# A helical minibinder for a STAS domain-containing protein

Our starting design was a 77-residue minibinder with three helices, set against a STAS domain-containing protein from Planctomycetaceae.

The target sequence: MKQIDVEFRATLRRKWILSRMINNLKILTSRIEGNLFILTPVGDGHSFRYSELQRECNAIRRSIEEPYPDVLIVNFSELKYFGSEFIGALISLARAKSDLGGKVCFCAASEEMRRVLNNMRLTRLWPYHDLLVDAIASFDENQE

The starting binder: PSEFEQLQDRVEDRLVELAREIMKSENLPEEMRPYVQKLFIEAFVSKASEIDSFEDFEKVEDEMVEYVRKKLKEEAQ

Here is the predicted structure of the unmutated complex.
């Protein structure tokens, strides 16, 4: 087997294991669409324990720290309420992807969440879109 | 090896074969192989959560090949 095929198989195996680790998360739900890692936090921010959030964040981080997918979209459409710990976890994931040279954007935030993102000056670091479909379209390789 | 490891081996073997078949059918030079493999990784990670058996993989195999061929066509432009 050529070395390039060995590396290909190893990458597939690693990606499959990582996919299974994040498939059943309850707070930080996600899906991968082509080159896009779409992270959709769920819930009211008051119904989870900090240790559960940390555990799920660590699982997501392992996938985020892979070179591929190289785009992270944080979709706030399912998040109703949030605390500083929750925002901190999401920022740490965004920074992890950005530090690898990946692209990050936020989308579909409530008025309250948009205010938080602006007050922390996060929209200066990463683009914001009103709708998930717009965020996805902004990374469409057929757009020049 | 575990049942999951056996599944992994089988799916991985098939993806190596598919990448080789695409290289041949598209008449691509060997330096393109890493890119074709990257495209199959992209297709696979989008479907990995749906695959619990080889039969599940077979159901999405054509979609994965179609994705790769589409991306190769776009790159040629």
């Amino acid at each position: 087997m050529k070395q390039i095929d060995v590396e290909f198989r190893a990458t597939l195996r690693r990606k499959w294991i990582l996919s299974r680790m994040i498939n059943n998360l309850k707070i930080l739900t996600s899906r991968i669409e082509g080159n896009l890692f779409i992270l959709t936090p769920v819930g009211d921010g008051h119904s989870f324990r900090y240790s559960e959030l940390q555990r799920e964040c660590n699982a997501i981080r392992r996938s985020i720290e892979e070179p591929y997918p190289d785009v992270l979209i944080v979709n706030f459409s399912e998040l109703k309420y949030f605390g500083s710990e929750f925002i901190g976890a999401l920022i740490s994931l965004a920074r992890a992807k950005s530090d690898l040279g990946g692209k990050v954007c936020f989308c579909a935030a409530s008025e309250e969440m948009r205010r938080v993102l602006n007050n922390m000056r996060l929209t200066r670091l990463w683009p914001y879109h009103d709708l998930l479909v717009d965020a996805i379209a902004s990374f469409d390789e057929n757009q020049e | 090896p575990s049942e999951f490891e056996q599944l992994q081996d089988r799916v991985e073997d098939r993806l190596v074969e598919l990448a080789r078949e695409i290289m041949k059918s598209e008449n691509l030079p060997e330096e393109m192989r890493p890119y074709v493999q990257k495209l199959f990784i992209e297709a696979f990670v989008s479907k990995a959560s749906e695959i619990d058996s080889f039969e599940d993989f077979e159901k999405v195999e054509d979609e994965m090949v179609e994705y790769v061929r589409k991306k190769l066509k776009e790159e040629a432009q």

Binder helices 1 and 2 lay along the target's N-terminal helix, covering its Phe8, Leu12 and Trp16, while acidic residues on helix 1 paired with the target's Arg9 and Arg13. Helix 2 also reached the target's Ile32, Gly34 and Tyr68. All the structures and outcomes here came from computation, and none from experiment.

At each step, a script mutated the best design so far, which we'll call the parent. Mutations always refer to the binder.

## Along helix 2

We began with S46T, at a serine that hydrogen-bonded to the backbone of the target's Gly34. Predicted affinity was essentially unchanged, and the starting design remained the parent. Threonine made the same bond, so keeping the hydroxyl probably preserved what this position offered.

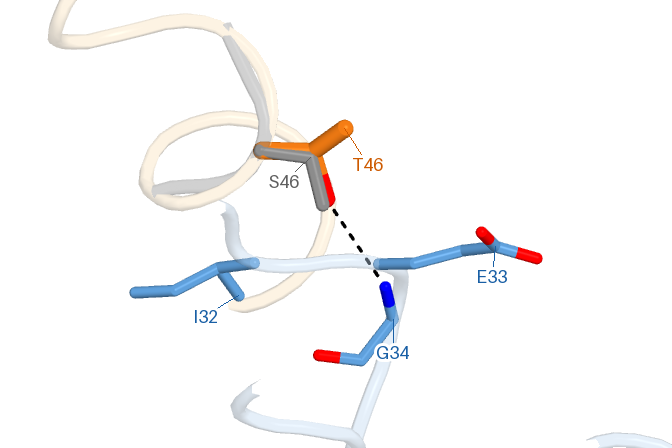
S46T beside the target's Ile32, Glu33 and Gly34, with the old side chain in gray, the new one in orange and target residues in blue. Only one of the repeated predictions is pictured each time, with dashes for its possible hydrogen bonds; the description keeps to bonds found in a majority of the models.

Next door, V45L replaced a valine that rested against the target's Lys15, Ile32 and Tyr68. This was predicted to boost binding, and it became the parent. Leucine kept Lys15 and Ile32, while the binder's Ile41 took over Tyr68. Binder Lys38 gained a salt bridge to target Asp70 and binder Glu42 met target Gly34, although binder Glu30 lost its bridge to target Lys2. The longer side chain may have seated helix 2 more favorably.

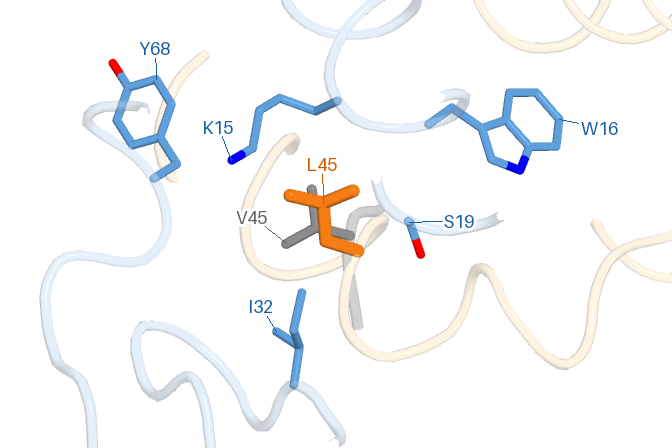
V45L among the target's Lys15, Trp16, Ser19, Ile32 and Tyr68.

Then came F44W, where phenylalanine lay against the target's Leu12 and Trp16. Predicted affinity decreased sharply. Tryptophan touched both residues, but the binder's Leu15 came away from the target's Phe8. The larger ring may have crowded a region that was already well filled.

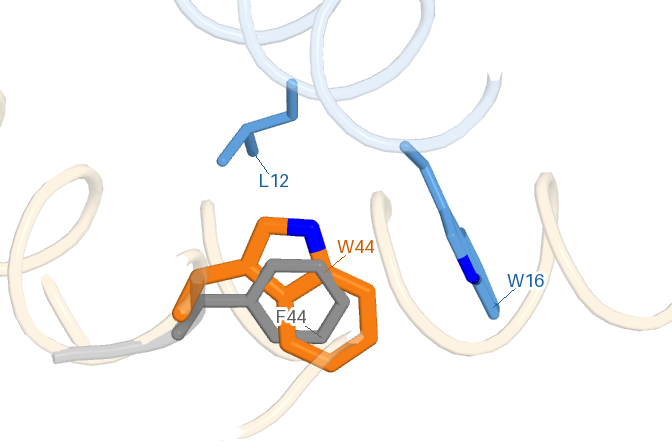
F44W with the target's Leu12 and Trp16.

## Helix 3 and its neighbors

E74L changed a glutamate that had no steady hold on the target in the parent. By the score, the two designs were about level, so the parent stayed. Leucine only grazed the target's Asn142, presumably too little contact to matter.

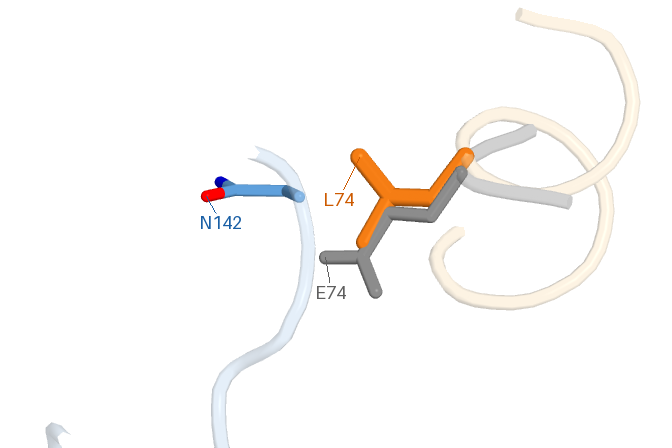
E74L near the target's Asn142.

Y67F removed the hydroxyl from a tyrosine that, in the parent, sat against the target's Gly34. The variant was far inferior by the score. Phenylalanine made no lasting contact, binder Lys38 lost its bridge to target Asp70, and binder Glu42 left target Asn35. Since the ring was retained, we can infer that the hydroxyl helped hold this corner in place.

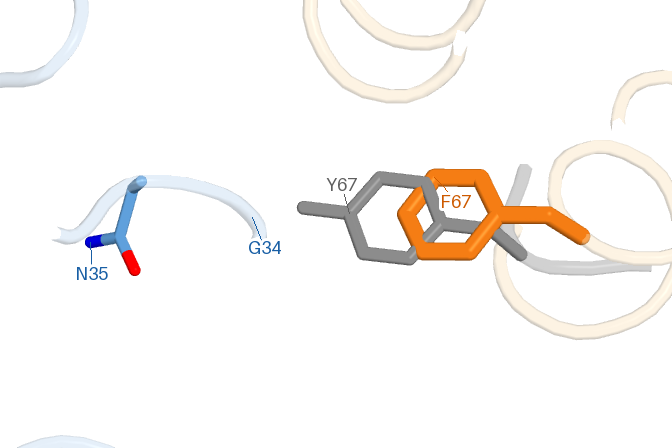
Y67F beside the target's Gly34 and Asn35.

The next step combined E42R, A48I and Y67F. Glu42 had touched the target's Gly34 and Asn35, close to the like charge of Asp70. Ala48 had brushed the target's Trp16 and Ser19, and Tyr67 had met its Gly34.

The trio was predicted to diminish binding. Ile48 settled against Trp16 and Ser19, but neither Arg42 nor Phe67 engaged the target, and the binder's Lys38 bridge and Leu15 contact with Phe8 disappeared. Y67F could account for the decline, leaving the separate effects of its companions unknown.

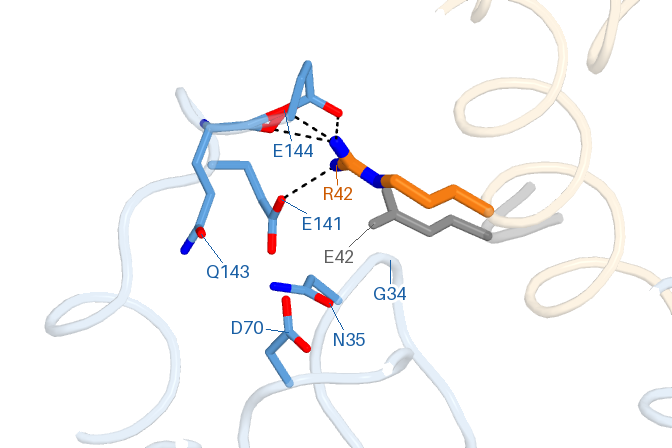
E42R with the target's Gly34, Asn35, Asp70, Glu141, Gln143 and Glu144.

## Along the target's N-terminal helix

R33K exchanged one positive residue for another where arginine leaned on the target's Ile4. Predicted affinity held steady, and the mutation was not kept. Lysine retained Ile4 and added a salt bridge to target Asp5. At an edge like this, competition from water may leave such a pair worth little.

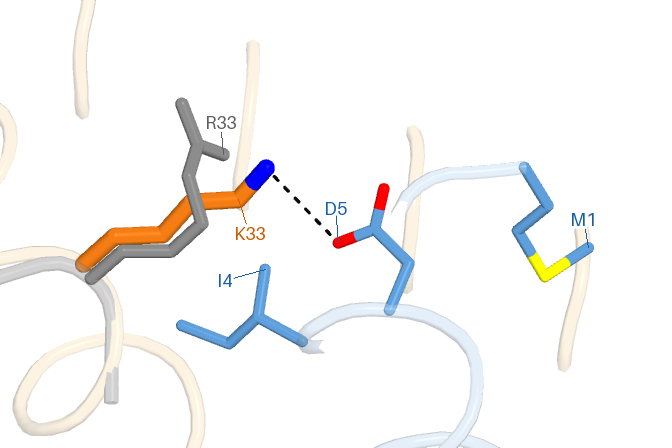
R33K near the target's Met1, Ile4 and Asp5.

E5K, S49I and Y67L arrived together. Glu5 and Ser49 had only skimmed the target's Arg13 and Asn23, respectively, while Tyr67 rested on its Gly34. Predicted affinity decreased steeply. Lys5 remained marginal and Ile49 packed against Asn23, but Leu67 lost the target, and binder Lys38 and Glu42 slipped as they had with Y67F. That resemblance pointed to the missing tyrosine, though this step could not isolate it.

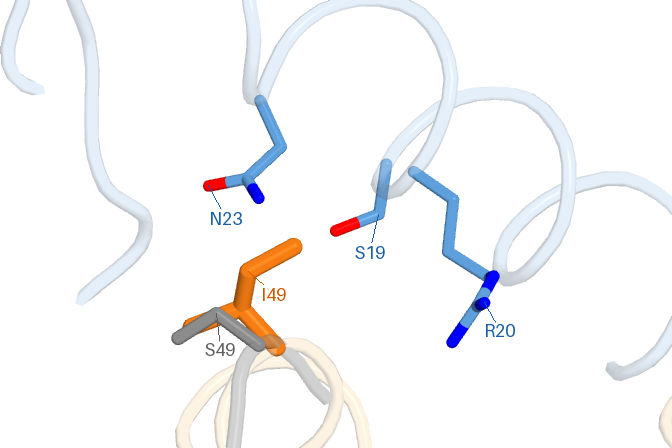
S49I beside the target's Ser19, Arg20 and Asn23.

With F40I, we came to a phenylalanine that met the target's Phe8. The change was predicted to leave binding much as it was, so the parent stood. Isoleucine still reached Phe8, suggesting that an aliphatic side chain could serve here. On helix 1, Asp9 gained a backbone hydrogen bond with target Arg9, while Leu15 lost target Phe8 and Val16 lost target Arg9.

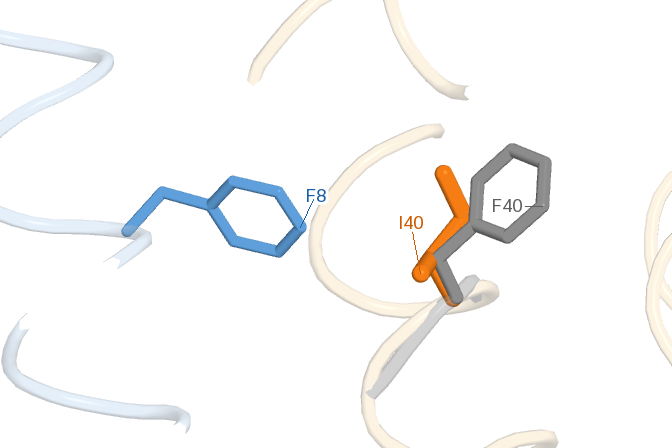
F40I against the target's Phe8.

F4L, Q8R and S49E made up the following step. Phe4 had covered the target's Trp16 and Arg20, Gln8 had lain across its Arg13 and Trp16, and Ser49 had brushed its Asn23. This design was inferior by the score.

Leu4 gave up Trp16 and scarcely reached Arg20. Arg8 added contact with target Ile17 but brought positive charge near Arg13 and Arg20, while Glu49 rested on Asn23. Lost aromatic packing and charge repulsion were both plausible causes.

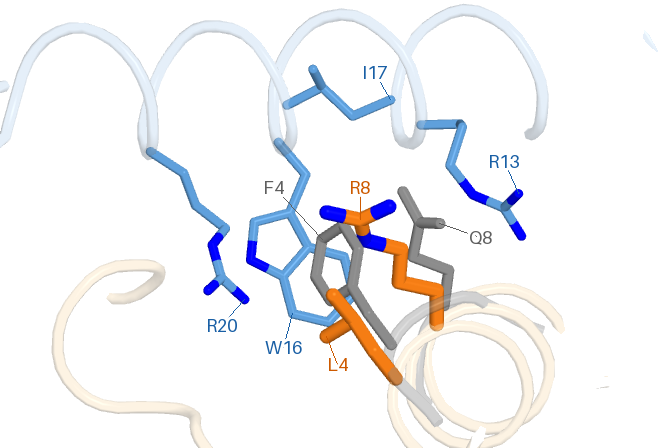
Q8R and F4L with the target's Arg13, Trp16, Ile17 and Arg20.

R33N returned us to the arginine beside the target's Ile4, this time removing its charge. Predicted affinity hardly moved, and the parent was retained. Asparagine still touched Ile4, binder Gln37 joined it there, and binder Leu45 reached target Tyr68. Position 33 apparently needed neither length nor charge.

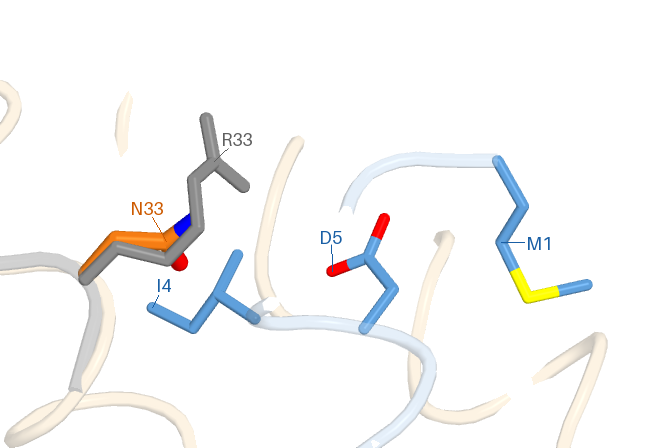
R33N near the target's Met1, Ile4 and Asp5.

## Around the target's Tyr68 and Asp70

K38R altered a lysine that both lay against the target's Tyr68 and paired with its Asp70. Predicted affinity decreased. Arginine preserved the salt bridge but lost Tyr68, and binder Ser46 gained a hydrogen bond to the backbone of target Ile32. Charge alone was seemingly not enough, and the fit of lysine's slender chain against the ring probably counted too.

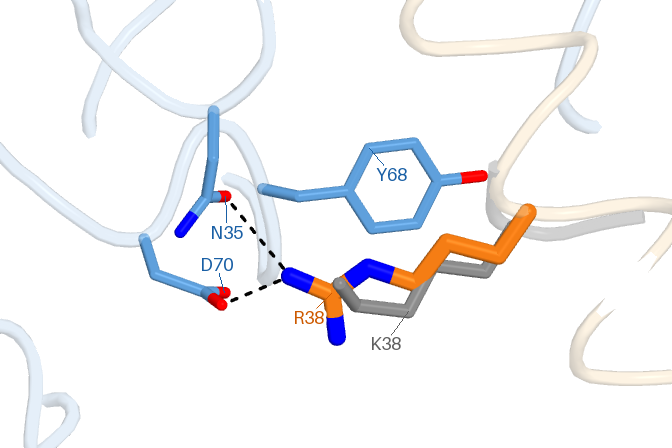
K38R with the target's Asn35, Tyr68 and Asp70.

Next we had R33V, K38N and I51Y. Arg33 had touched the target's Ile4, Lys38 its Tyr68 and Asp70, and Ile51, in a binder loop, its Trp16. Together they were predicted to diminish binding greatly.

Val33 kept Ile4, but Asn38 held neither of lysine's partners, and Tyr51 traded Trp16 for a backbone hydrogen bond with target Arg20. Binder Ile41 also lost Tyr68, and Glu42 left the target's Gly34 and Asn35. Given the tolerance seen at position 33, the other two mutations were the likelier causes.

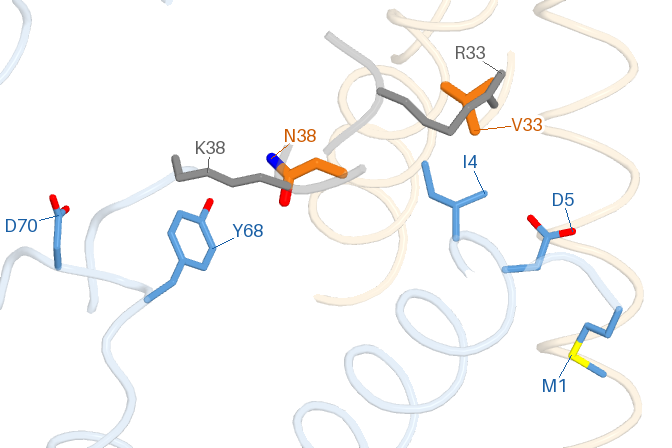
R33V and K38N with the target's Met1, Ile4, Asp5, Tyr68 and Asp70.

Another step brought F4Y, E30T and L45V. Phe4 had rested on the target's Trp16 and Arg20, Glu30 had no regular partner, and Leu45 had met the target's Lys15 and Ile32. The result was inferior to the parent by the score.

Tyr4 kept Arg20 and hydrogen-bonded to Trp16, while Thr30 stayed clear of the target. Val45 added target Tyr68 and Pro69, yet the contacts that binder Lys38, Ile41 and Glu42 had gained with leucine vanished. Reversing V45L was a likely contributor, even though valine itself touched more residues.

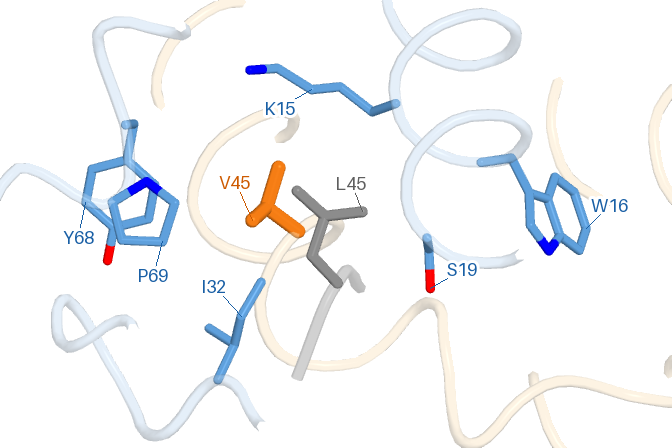
L45V among the target's Lys15, Trp16, Ser19, Ile32, Tyr68 and Pro69.

## Helix 1 and the target's arginines

Q8K, on its own, replaced the glutamine lying over the target's Arg13 and Trp16. It was predicted to diminish binding. Lysine kept both contacts but placed a positive charge beside Arg13. Binder Glu5 gained a salt bridge to that arginine, and Ile51 a backbone hydrogen bond with target Arg20, apparently without compensating. Repulsion would fit both this result and the step containing Q8R.

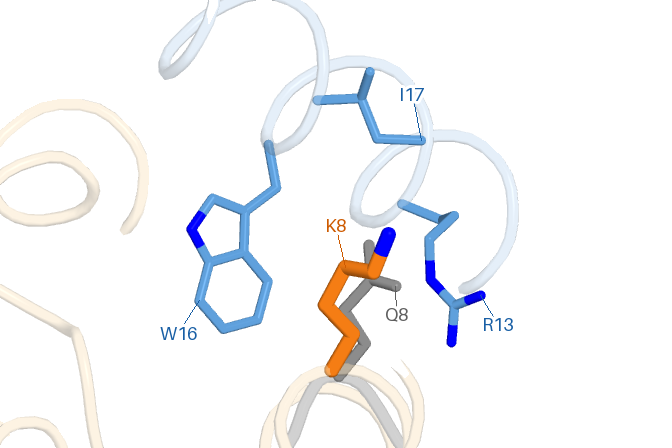
Q8K beside the target's Arg13, Trp16 and Ile17.

D13N neutralized an aspartate that formed a salt bridge with the target's Arg9. The score showed no clear difference, so the parent carried on. Asparagine hydrogen-bonded to Arg9 instead, and binder Glu30 regained its bridge to target Lys2. With binder Glu12 also available to Arg9, this particular charge may have been dispensable.

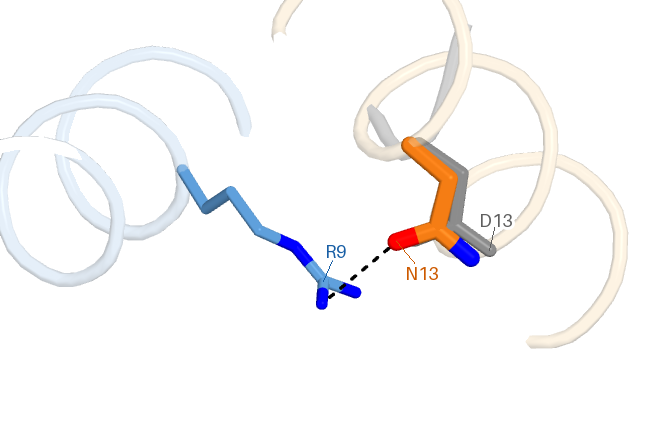
D13N with the target's Arg9.

## Around the target's Gly34

Y67S put a small, hydroxyl-bearing residue in place of the tyrosine against the target's Gly34. Predicted affinity decreased by a wide margin. Serine had no stable contact, and binder Lys38, Ile41 and Glu42 lost target Asp70, Tyr68 and Gly34, respectively. Taken with Y67F, this suggested that the position needed both the ring's reach and the hydroxyl at its tip.

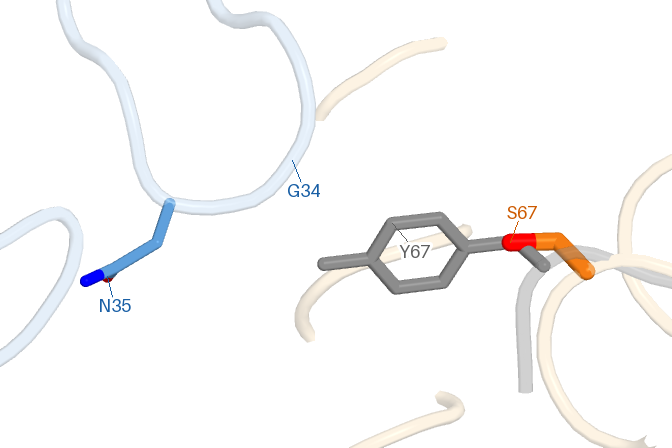
Y67S near the target's Gly34 and Asn35.

Then came S46T, S49P and E75A. Ser46 had hydrogen-bonded to the backbone of the target's Gly34, Ser49 had grazed its Asn23, and Glu75 had no consistent contact. This combination was superior by the score and became the parent.

Thr46 kept the hydrogen bond, Pro49 lightly touched target Ser19 and Asn23, and Ala75 remained out of contact. These contacts did not explain the gain. Proline might have stiffened the end of helix 2, or alanine stabilized helix 3, but neither was tested alone, and S46T by itself had been neutral.

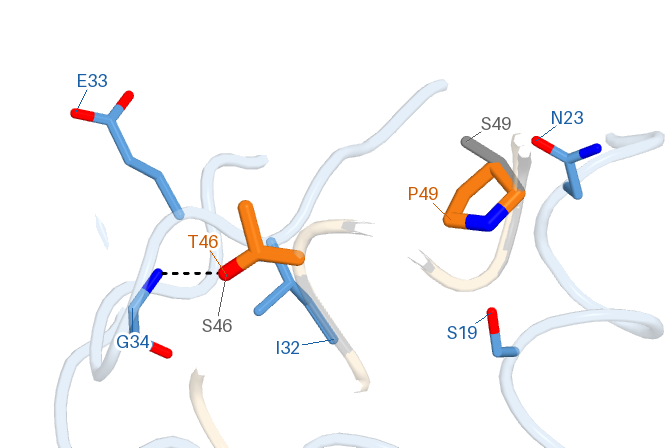
S46T and S49P with the target's Ser19, Asn23, Ile32, Glu33 and Gly34.

## The whole interface

That last design was the best overall, carrying V45L, S46T, S49P and E75A. It was far superior to the start by the score, and its interface was predicted with confidence.

The final binder: PSEFEQLQDRVEDRLVELAREIMKSENLPEEMRPYVQKLFIEAFLTKAPEIDSFEDFEKVEDEMVEYVRKKLKEAAQ

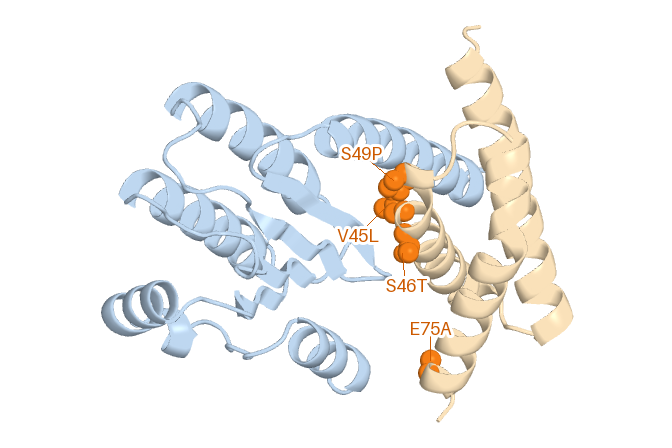
The final complex, with the target in pale blue, the binder in pale orange and side chains that differ from the start as orange spheres.

So what did the predictions favor against this target? First came a hydrophobic cover for its Phe8, Leu12 and Trp16, supplied by binder Phe4, Leu7, Val11, Leu15, Val16, Phe40, Ile41, Phe44 and Ile51, several of which were never varied. Position 40 accepted isoleucine, whereas position 44 preferred phenylalanine to the bulkier tryptophan.

Second, the target's Arg9 and Arg13 were met by binder Asp9, Glu12 and Asp13, although the last could be neutral. The predictions favored keeping positive charge away from binder position 8.

Third, the patch around the target's Ile32, Gly34, Tyr68 and Asp70 was selective. It favored binder leucine at 45, lysine at 38 and tyrosine at 67, with serine or threonine at 46 bonding to the target backbone. Even conservative swaps at 38 and 67 were ones to avoid, while peripheral positions 33 and 74 left room for variation. Pro49 and Ala75 were best carried along with Thr46, as the set in which their predicted benefit appeared.